The starting design is an antibody Fv set against UPF0231 protein VV2750 from Vibrio vulnificus, with its heavy-chain loops covering a helix and the neighbouring strand.

Target: MDYEFKKNILDGHYYCHCSMDHEIVGRWVQEEIGKESTKIAQVLALIVAARSNPTEELCLNGTEISLMICGDEVTVQDNALLHSYELEAESEFELYDCESVACCGLEDFEQLIQQWQLFVRR

Starting design: VH: EVQLVQSGAEVKKPGSSVKVSCKASGGDFKFNIFSWVRQAPGQGLEWMGGILPYLDLPNYAQKFQGRVTITADESTSTAYMELSSLRSEDTAVYYCARQFYASIDSVSWGQGTLVTVSS VL: NFMLTQPHSVSESPGKTVTISCTRSSGSIGSGFYYWYQQRPGSAPTTVIYRHNKRASGVPDRFSGSIDSSSNSASLTISGLKTEDEADYYCQSDGKDLTDRVFGGGTKLTVL

Predicted starting complex, target first:
């Protein structure tokens, strides 16, 4: 998973763009975490907790995008896939695409969060 | 299978303080969120606050802000809740509860500690 | 933040089905996890349902949980109601911060 960070000088916003099949991870970082040092610390603590307790199934709910960790696999998922499961379970698809769910390894995810932390501290 | 054992019942005078302990056995103490919930006689469950020991990050319900202090001691695997400036309305059973940080797993409850505030 | 509203009491006959609602006042029901606790008189609460619809260890299959986005609510359903199901039931979800918890007011279930 490749990523690029930018600060827009005109509006002061911080952007995280992840490469193909991981676009939602970048959206989660920039929209659910942002530059909040306490939220970044909580995510880093979650990564440590997951590594020390690999059988735990862990989830951080976001307002629109949620994070799940089990073992060494991280899943980032749009909350729309979590809602309304009972509504159209058999008829139609909440079709996944790479912009609504993505998976990555815990080590790659930890590196992303650590680099984001360094980037937004400036 | 992990147990929460709370300190015993207490009788307190108005204006004093009480500190209730919650000792956890087993598990990874520092990565558990400990919650404090009280129940006045005939009333529902009322969340007071909680802590994640790894971050030393307590948080308090607005109603108790300024009167409650929640702490954790990893060396003894014990969480604490201290409530000051006690009133008769603070008479309640005080529960601790535990859940692994961000876990989708079940919540464990302590046995409760009766605190009676009377003159 | 938000509030969780439960009916104060519900009653139903043995063998029937009862549903206890838990309505979220603001924000989407799906933005938090939902838990249900059973409390018998004189006892500590015990977990019945976690993560919306998962039964805690030892909880009978007749207990089930769900969420519904159209009513913005969580529900505890008890089928084949037994007299030992008579208890207070509380719903709970996550609050705004990592350690925050939001409890419903509780529902007294009477089995007649």
């Amino acid at each position: 998973m490749d990523y690029e960070f930018k600060k827009n000088i005109l509006d002061g916003h911080y952007y995280c763009h992840c490469s193909m099949d991981h676009e939602i991870v970048g959206r989660w970082v920039q929209e659910e975490i942002g530059k909040e040092s306490t939220k970044i610390a909580q995510v880093l603590a979650l990564i440590v907790a997951a590594r020390s307790n690999p059988t735990e199934e862990l989830c951080l709910n976001g307002t629109e995008i949620s994070l799940m960790i089990c073992g060494d696999e991280v899943t980032v998922q749009d909350n729309a896939l979590l809602h309304s499961y009972e509504l159209e379970a058999e008829s139609e698809f909440e079709l996944y695409d790479c912009e609504s769910v993505a998976c990555c390894g815990l080590e790659d995810f930890e590196q992303l969060i650590q680099q984001w932390q360094l980037f937004v501290r400036r | 299978e992990v147990q929460l054992v709370q300190s015993g019942a207490e009788v307190k005078k108005p204006g004093s303080s009480v500190k209730v302990s919650c000792k956890a056995s087993g598990g990874d103490f520092k990565f558990n969120i400990f919650s404090w919930v009280r129940q006045a006689p005939g009333q529902g469950l009322e969340w007071m606050g909680g802590i994640l020991p790894y971050l030393d990050l307590p948080n308090y319900a607005q109603k108790f802000q300024g009167r409650v202090t929640i702490t954790a001691d990893e060396s003894t695997s014990t969480a604490y809740m201290e409530l000051s400036s006690l009133r008769s309305e603070d008479t309640a059973v005080y529960y601790c509860a535990r859940q692994f940080y961000a876990s989708i797993d079940s919540v464990s409850w302590g046995q409760g500690t009766l605190v009676t505030v009377s003159s | 933040n938000f509030m969780l509203t439960q009916p104060h009491s519900v009653s139903e006959s043995p063998g029937k089905t009862v549903t206890i609602s838990c309505t979220r006042s603001s924000g989407s029901i799906g933005s938090g996890f939902y838990y249900w606790y059973q409390q018998r008189p004189g006892s500590a609460p015990t977990t019945v349902i976690y993560r919306h619809n998962k039964r805690a260890s030892g909880v009978p299959d007749r207990f089930s949980g769900s969420i519904d986005s159209s009513s913005n609510s969580a529900s505890l359903t008890i089928s084949g109601l037994k007299t030992e199901d008579e208890a207070d039931y509380y719903c709970q979800s996550d609050g705004k911060d990592l350690t925050d918890r939001v409890f419903g007011g509780g529902t007294k279930l009477t089995v007649l």

Binder residues carry H: for the heavy chain or L: for the light chain, and target residues have no prefix. Numbering is sequential along each chain and follows no antibody scheme. Nothing was assayed: every structure and effect on binding is a model's prediction.

H:F31, H:Y54, H:L55 and H:Y101 lie along the helix from Q42 to A49, and H:F100 reaches from A49 to L58. The CDR-H3 backbone hydrogen-bonds to C59 through H:A102 and to E57 through H:I104. L:F33 rests on C59 and N61, and L:L98 on Q42. Each trial is compared with its parent, the best design up to that point.

Trial 1. Does H:S103A undermine what the parent does well, build on it, or keep pace?

Prediction: It probably undermines it, so the parent stays. The CDR-H3 serine hydrogen-bonds to E56, whereas alanine has no hydroxyl and only grazes E56, E57 and L58. Losing that bond may be the cost.

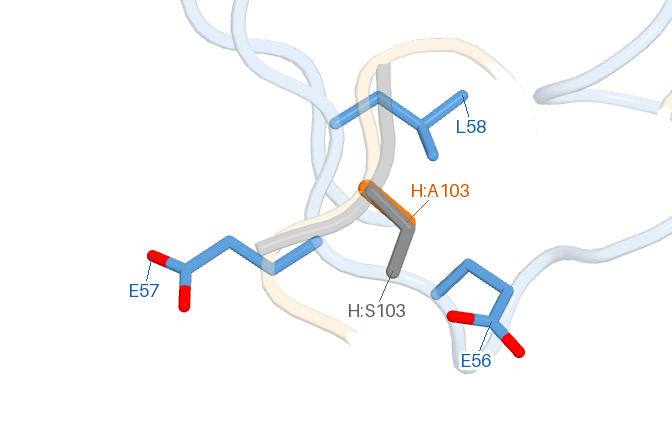
H:S103A beside E56, E57 and L58, with the old side chain gray, the new one orange and target residues blue. Throughout, dashed lines are the polar contacts of just the one model drawn; some don't hold up in repeat predictions, and the text doesn't count them.

Trial 2. How would you describe the impact of H:F31W on binding?

Prediction: Strongly negative in the model, and the mutation is dropped. This CDR-H1 phenylalanine lies on V48 and A49. Tryptophan also reaches A45, but H:F100 leaves A49, and the hydrogen bonds from H:D28 to N53 and H:S103 to E56 disappear. The site seems sensitive to side-chain shape, with the larger ring perhaps shifting its neighbours.

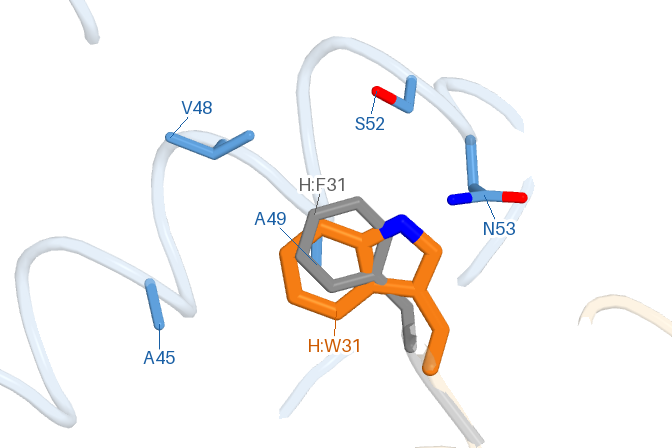
H:F31W with A45, V48, A49 and N53.

Trial 3. In what direction, if any, would H:A102I with L:R51K move binding?

Prediction: Downward, as computed, so neither is kept. Isoleucine presses against L58 and C59 but loses the backbone hydrogen bond to C59, while H:F100 leaves A49 and N53. In CDR-L2, lysine forms salt bridges with E57 and E86 where arginine had no steady partner. Disturbed backbone pairing may outweigh those bridges, though the two mutations are not separated.

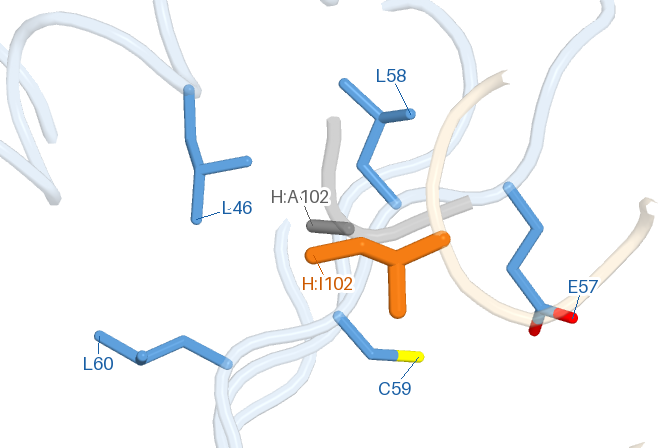
H:A102I with L46, L58, C59 and L60.

Trial 4. Do L:G30L and L:H52N make this a better binder?

Prediction: Yes, slightly better in the model, and both carry forward. The CDR-L1 glycine hardly reaches H83, on a second helix. Leucine lies against it, and its backbone hydrogen-bonds to N79 and H83. L:N52 adds a hydrogen bond to H83 that histidine did not make, and L:F33 and framework residue L:I67 close in too. Engaging this helix plausibly explains the pair's gain.

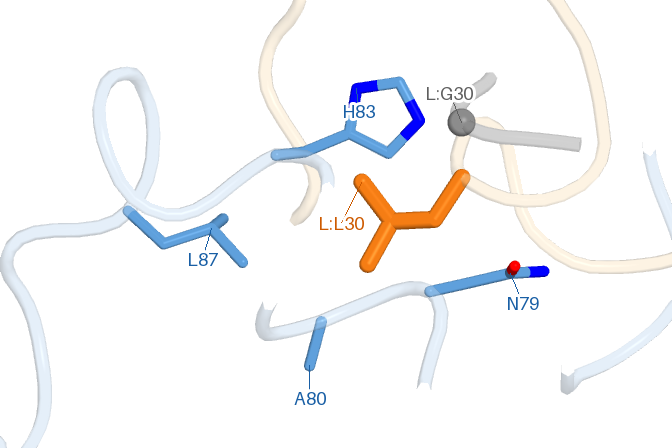
L:G30L with N79, A80, H83 and L87.

Trial 5. Does L:L30K with L:F33Y undermine the parent's strengths, add to them, or match them?

Prediction: It undermines them, and the pair is set aside. Lysine keeps the contacts with H83 but loses the backbone bond to N79. Tyrosine preserves the ring's packing on C59, N61 and H83 and adds a hydrogen bond to E86. Both CDR-L1 side chains become more polar and may be costlier to remove from water, but either could be responsible.

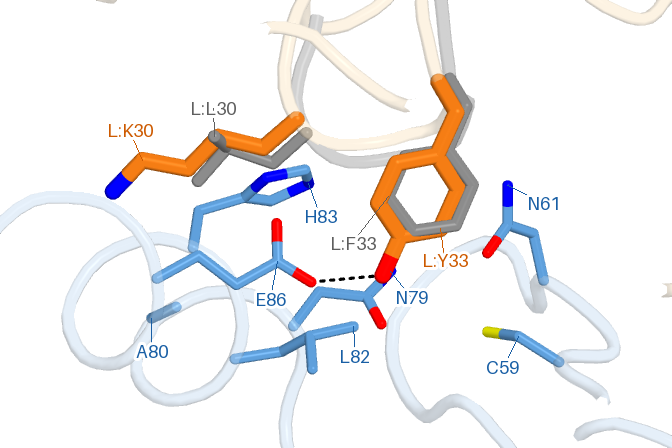
L:F33Y and L:L30K with C59, N61, N79, H83 and E86.

Trial 6. What impact would you expect H:F31V to have on binding?

Prediction: A large negative one is expected, so phenylalanine stays. Valine touches A49 but no longer V48, and CDR-H3 loses its hydrogen bonds to E56 and E57. With both a smaller and a larger hydrophobic residue faring badly, phenylalanine's particular fit appears to matter more than hydrophobicity alone.

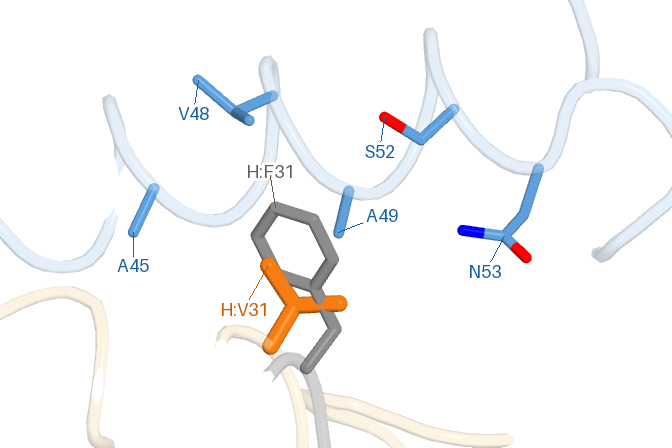
H:F31V with A45, V48, A49 and S52.

Trial 7. Which way, if at all, would H:A102G move binding?

Prediction: Upward in the model, and glycine joins the parent. The backbone bond to C59 survives, while H:F100 and H:S103 lose their contacts with E56 and H:I104 loses its bond to E57. These contacts do not explain the gain. Glycine's backbone freedom might let the loop settle differently in this parent.

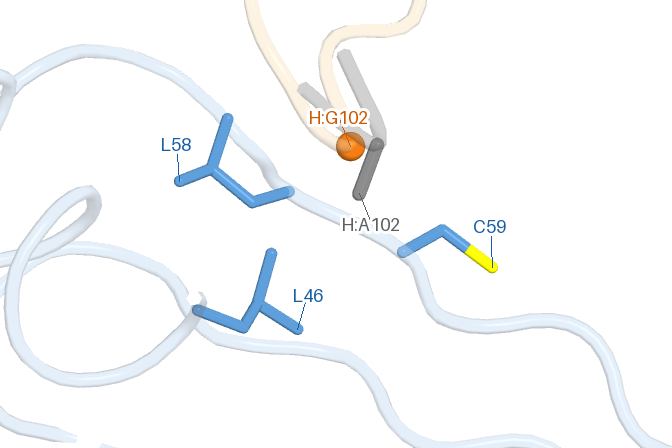
H:A102G with L46, L58 and C59.

Trial 8. Does H:D105T make this a better binder?

Prediction: No, modelled binding is about the same, and the parent stands. The CDR-H3 aspartate sits near E56, which is also negative. Threonine removes that pairing and only brushes E56, and H:S103 regains its bond there. Any repulsion seems too mild for its removal alone to matter.

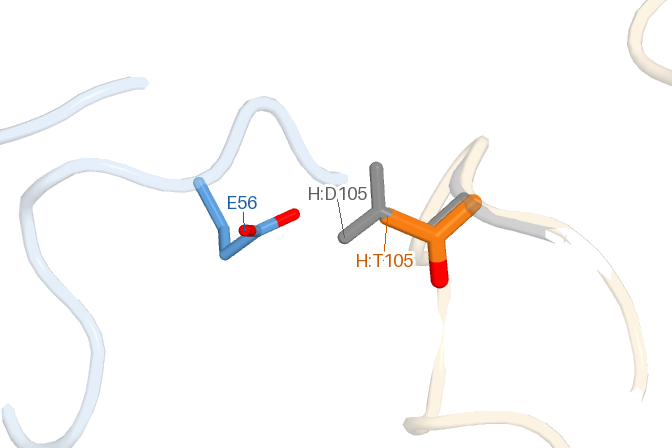
H:D105T beside E56.

Trial 9. Would H:L55Q with L:S31T build on the parent, keep pace with it, or undermine it?

Prediction: The pair undermines it and is discarded. The CDR-H2 leucine covers Q42 and A45. Glutamine hydrogen-bonds to Q42 and the T38 backbone and touches A41, but gives up A45. In CDR-L1, threonine keeps serine's bond to the T63 backbone and adds packing there. Trading nonpolar cover for bonds that compete with water may be the cost, although neither mutation is tested alone.

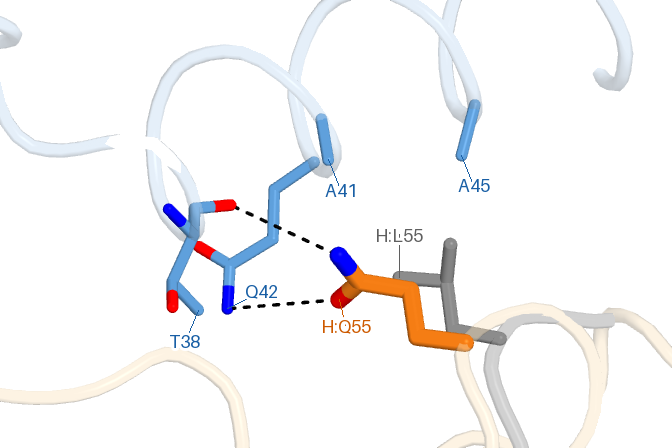
H:L55Q with T38, A41, Q42 and A45.

Trial 10. How would you describe the impact of H:D105T together with L:L98V?

Prediction: Slightly positive, and both are kept. Threonine again removes the negative charge near E56. In CDR-L3, valine rests on Q42 as leucine did, and the adjacent L:D97 gains a hydrogen bond to Q42. Since H:D105T alone makes little difference to this same parent, the shorter valine likely contributes, by itself or in combination.

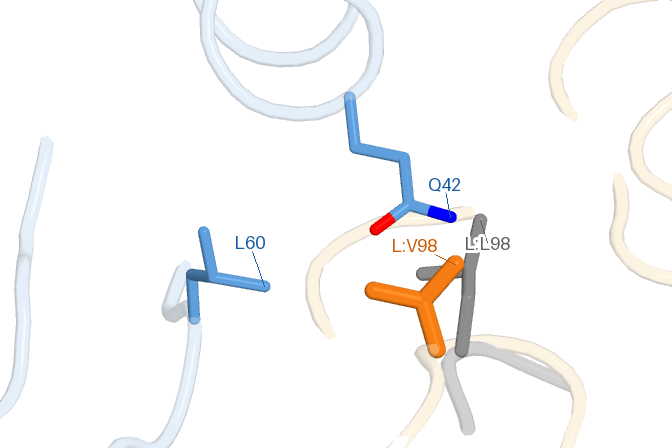
L:L98V with Q42 and L60.

Trial 11. In what direction, if any, would H:I104T move binding?

Prediction: Slightly upward, as modelled, and threonine carries forward. In this parent the CDR-H3 isoleucine only skims E56 and E57, and threonine is similarly loose against E56 and C59. No firm contact accounts for the gain, though a small polar residue may suit these acidic surroundings.

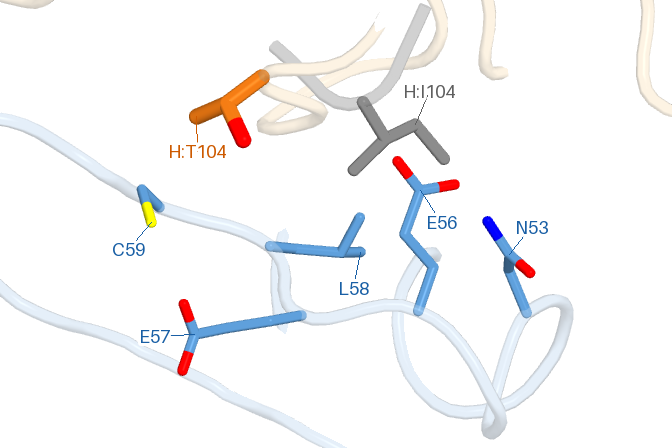
H:I104T with E56, E57, L58 and C59.

Trial 12. Does H:G102E make this a better binder?

Prediction: No, the model makes it a far worse one, and glycine stays. Glutamate keeps the backbone bond to C59 but pushes in among L46, C59 and L60, probably burying a charge in a nonpolar patch. The light chain also loses hydrogen bonds to T63 and Q42 and a salt bridge to E57.

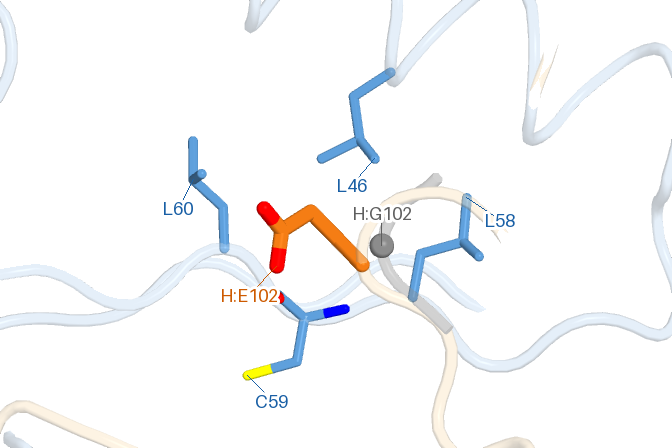
H:G102E with L46, L58, C59 and L60.

Trial 13. Does L:S31K with L:D94H undermine the parent, improve on it, or keep pace?

Prediction: It keeps pace, and the parent is retained. Lysine still touches T63 but loses serine's hydrogen bond, and histidine in CDR-L3 gives up aspartate's bond to N61. Meanwhile L:G32 gains a backbone bond to H83, and L:N52 and L:N53 bond to E86. The gains and losses may roughly cancel.

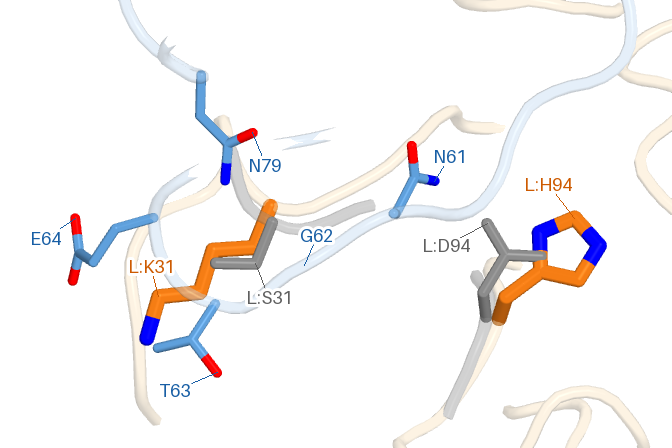
L:S31K and L:D94H with N61, G62, T63 and N79.

Trial 14. What impact would L:L30T have on binding?

Prediction: A negligible one is expected, so leucine remains. Threonine loses touch with L87 but keeps the packing on H83 and the backbone bonds to N79 and H83. Those shared contacts seem to matter more than leucine's extra reach.

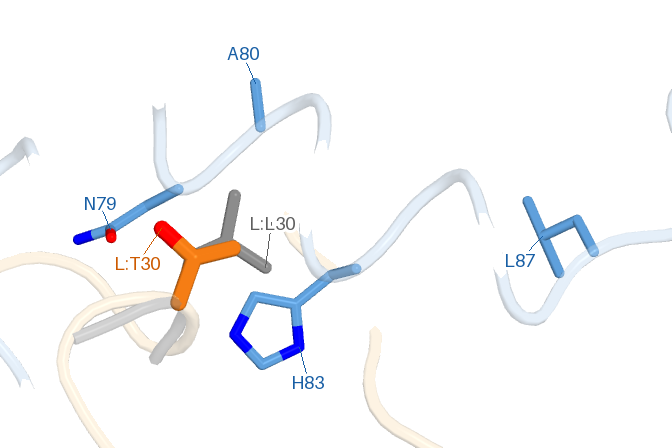
L:L30T with N79, A80, H83 and L87.

Trial 15. Which way, if at all, would H:G102A move binding?

Prediction: Modelled binding stays put, and glycine is retained. Alanine keeps the C59 backbone bond and adds contact with L46, while other contacts come and go in both chains. Glycine's advantage in trial 7 does not recur, suggesting that it depends on the surrounding sequence.

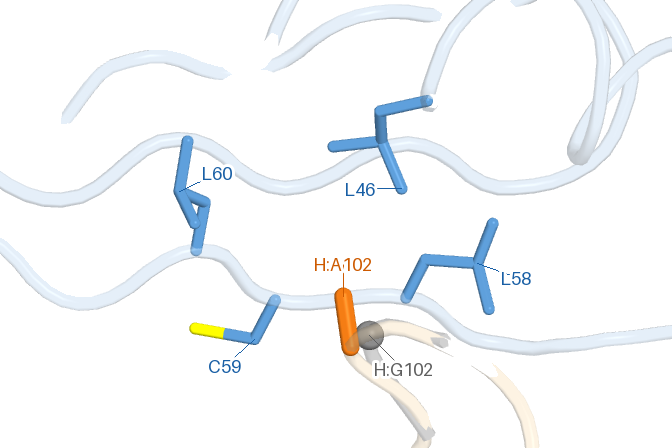
H:G102A with L46, L58, C59 and L60.

The best design overall comes from trial 11 and carries H:A102G, H:I104T, H:D105T, L:G30L, L:H52N and L:L98V. It is predicted to bind far better than the start, with a confidently modelled interface.

Final design: VH: EVQLVQSGAEVKKPGSSVKVSCKASGGDFKFNIFSWVRQAPGQGLEWMGGILPYLDLPNYAQKFQGRVTITADESTSTAYMELSSLRSEDTAVYYCARQFYGSTTSVSWGQGTLVTVSS VL: NFMLTQPHSVSESPGKTVTISCTRSSGSILSGFYYWYQQRPGSAPTTVIYRNNKRASGVPDRFSGSIDSSSNSASLTISGLKTEDEADYYCQSDGKDVTDRVFGGGTKLTVL

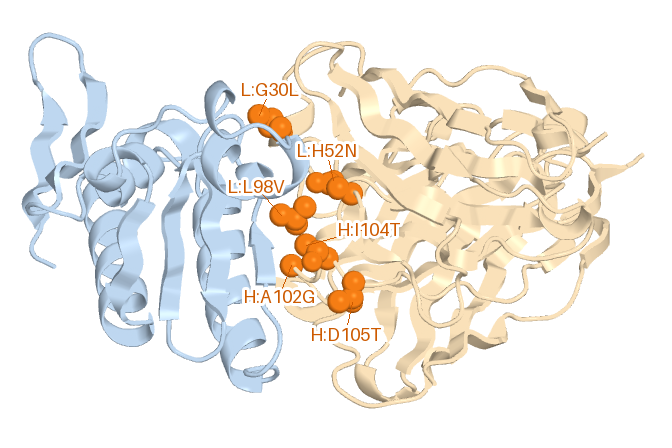
The whole final complex, with the target pale blue, the binder pale orange and side chains that differ from the start as orange spheres.

Against this target, the predictions favor nonpolar and aromatic cover along the helix from Q42 to A49, supplied by H:F31, H:Y54, H:L55, H:F100 and H:Y101. The clearest preference is for phenylalanine at H:31 over tryptophan or valine. At the strand, they favor glycine or alanine at H:102, with its backbone bonded to C59. Near E56, small, uncharged polar residues do well: probably serine at H:103, threonine by a slight margin at H:104, and threonine at H:105, though its small gain appears only alongside L:V98.

The favored light chain gathers around H83, using L:F33, L:N52 and either leucine or threonine at L:30, whose backbone also bonds to N79. The predictions argue against glutamate at H:102 and, less firmly because those mutations come in pairs, against isoleucine there, glutamine at H:55, and L:K30 with L:Y33. Extra hydrogen bonds or salt bridges are no guarantee of better predicted binding when existing packing or backbone pairing is lost.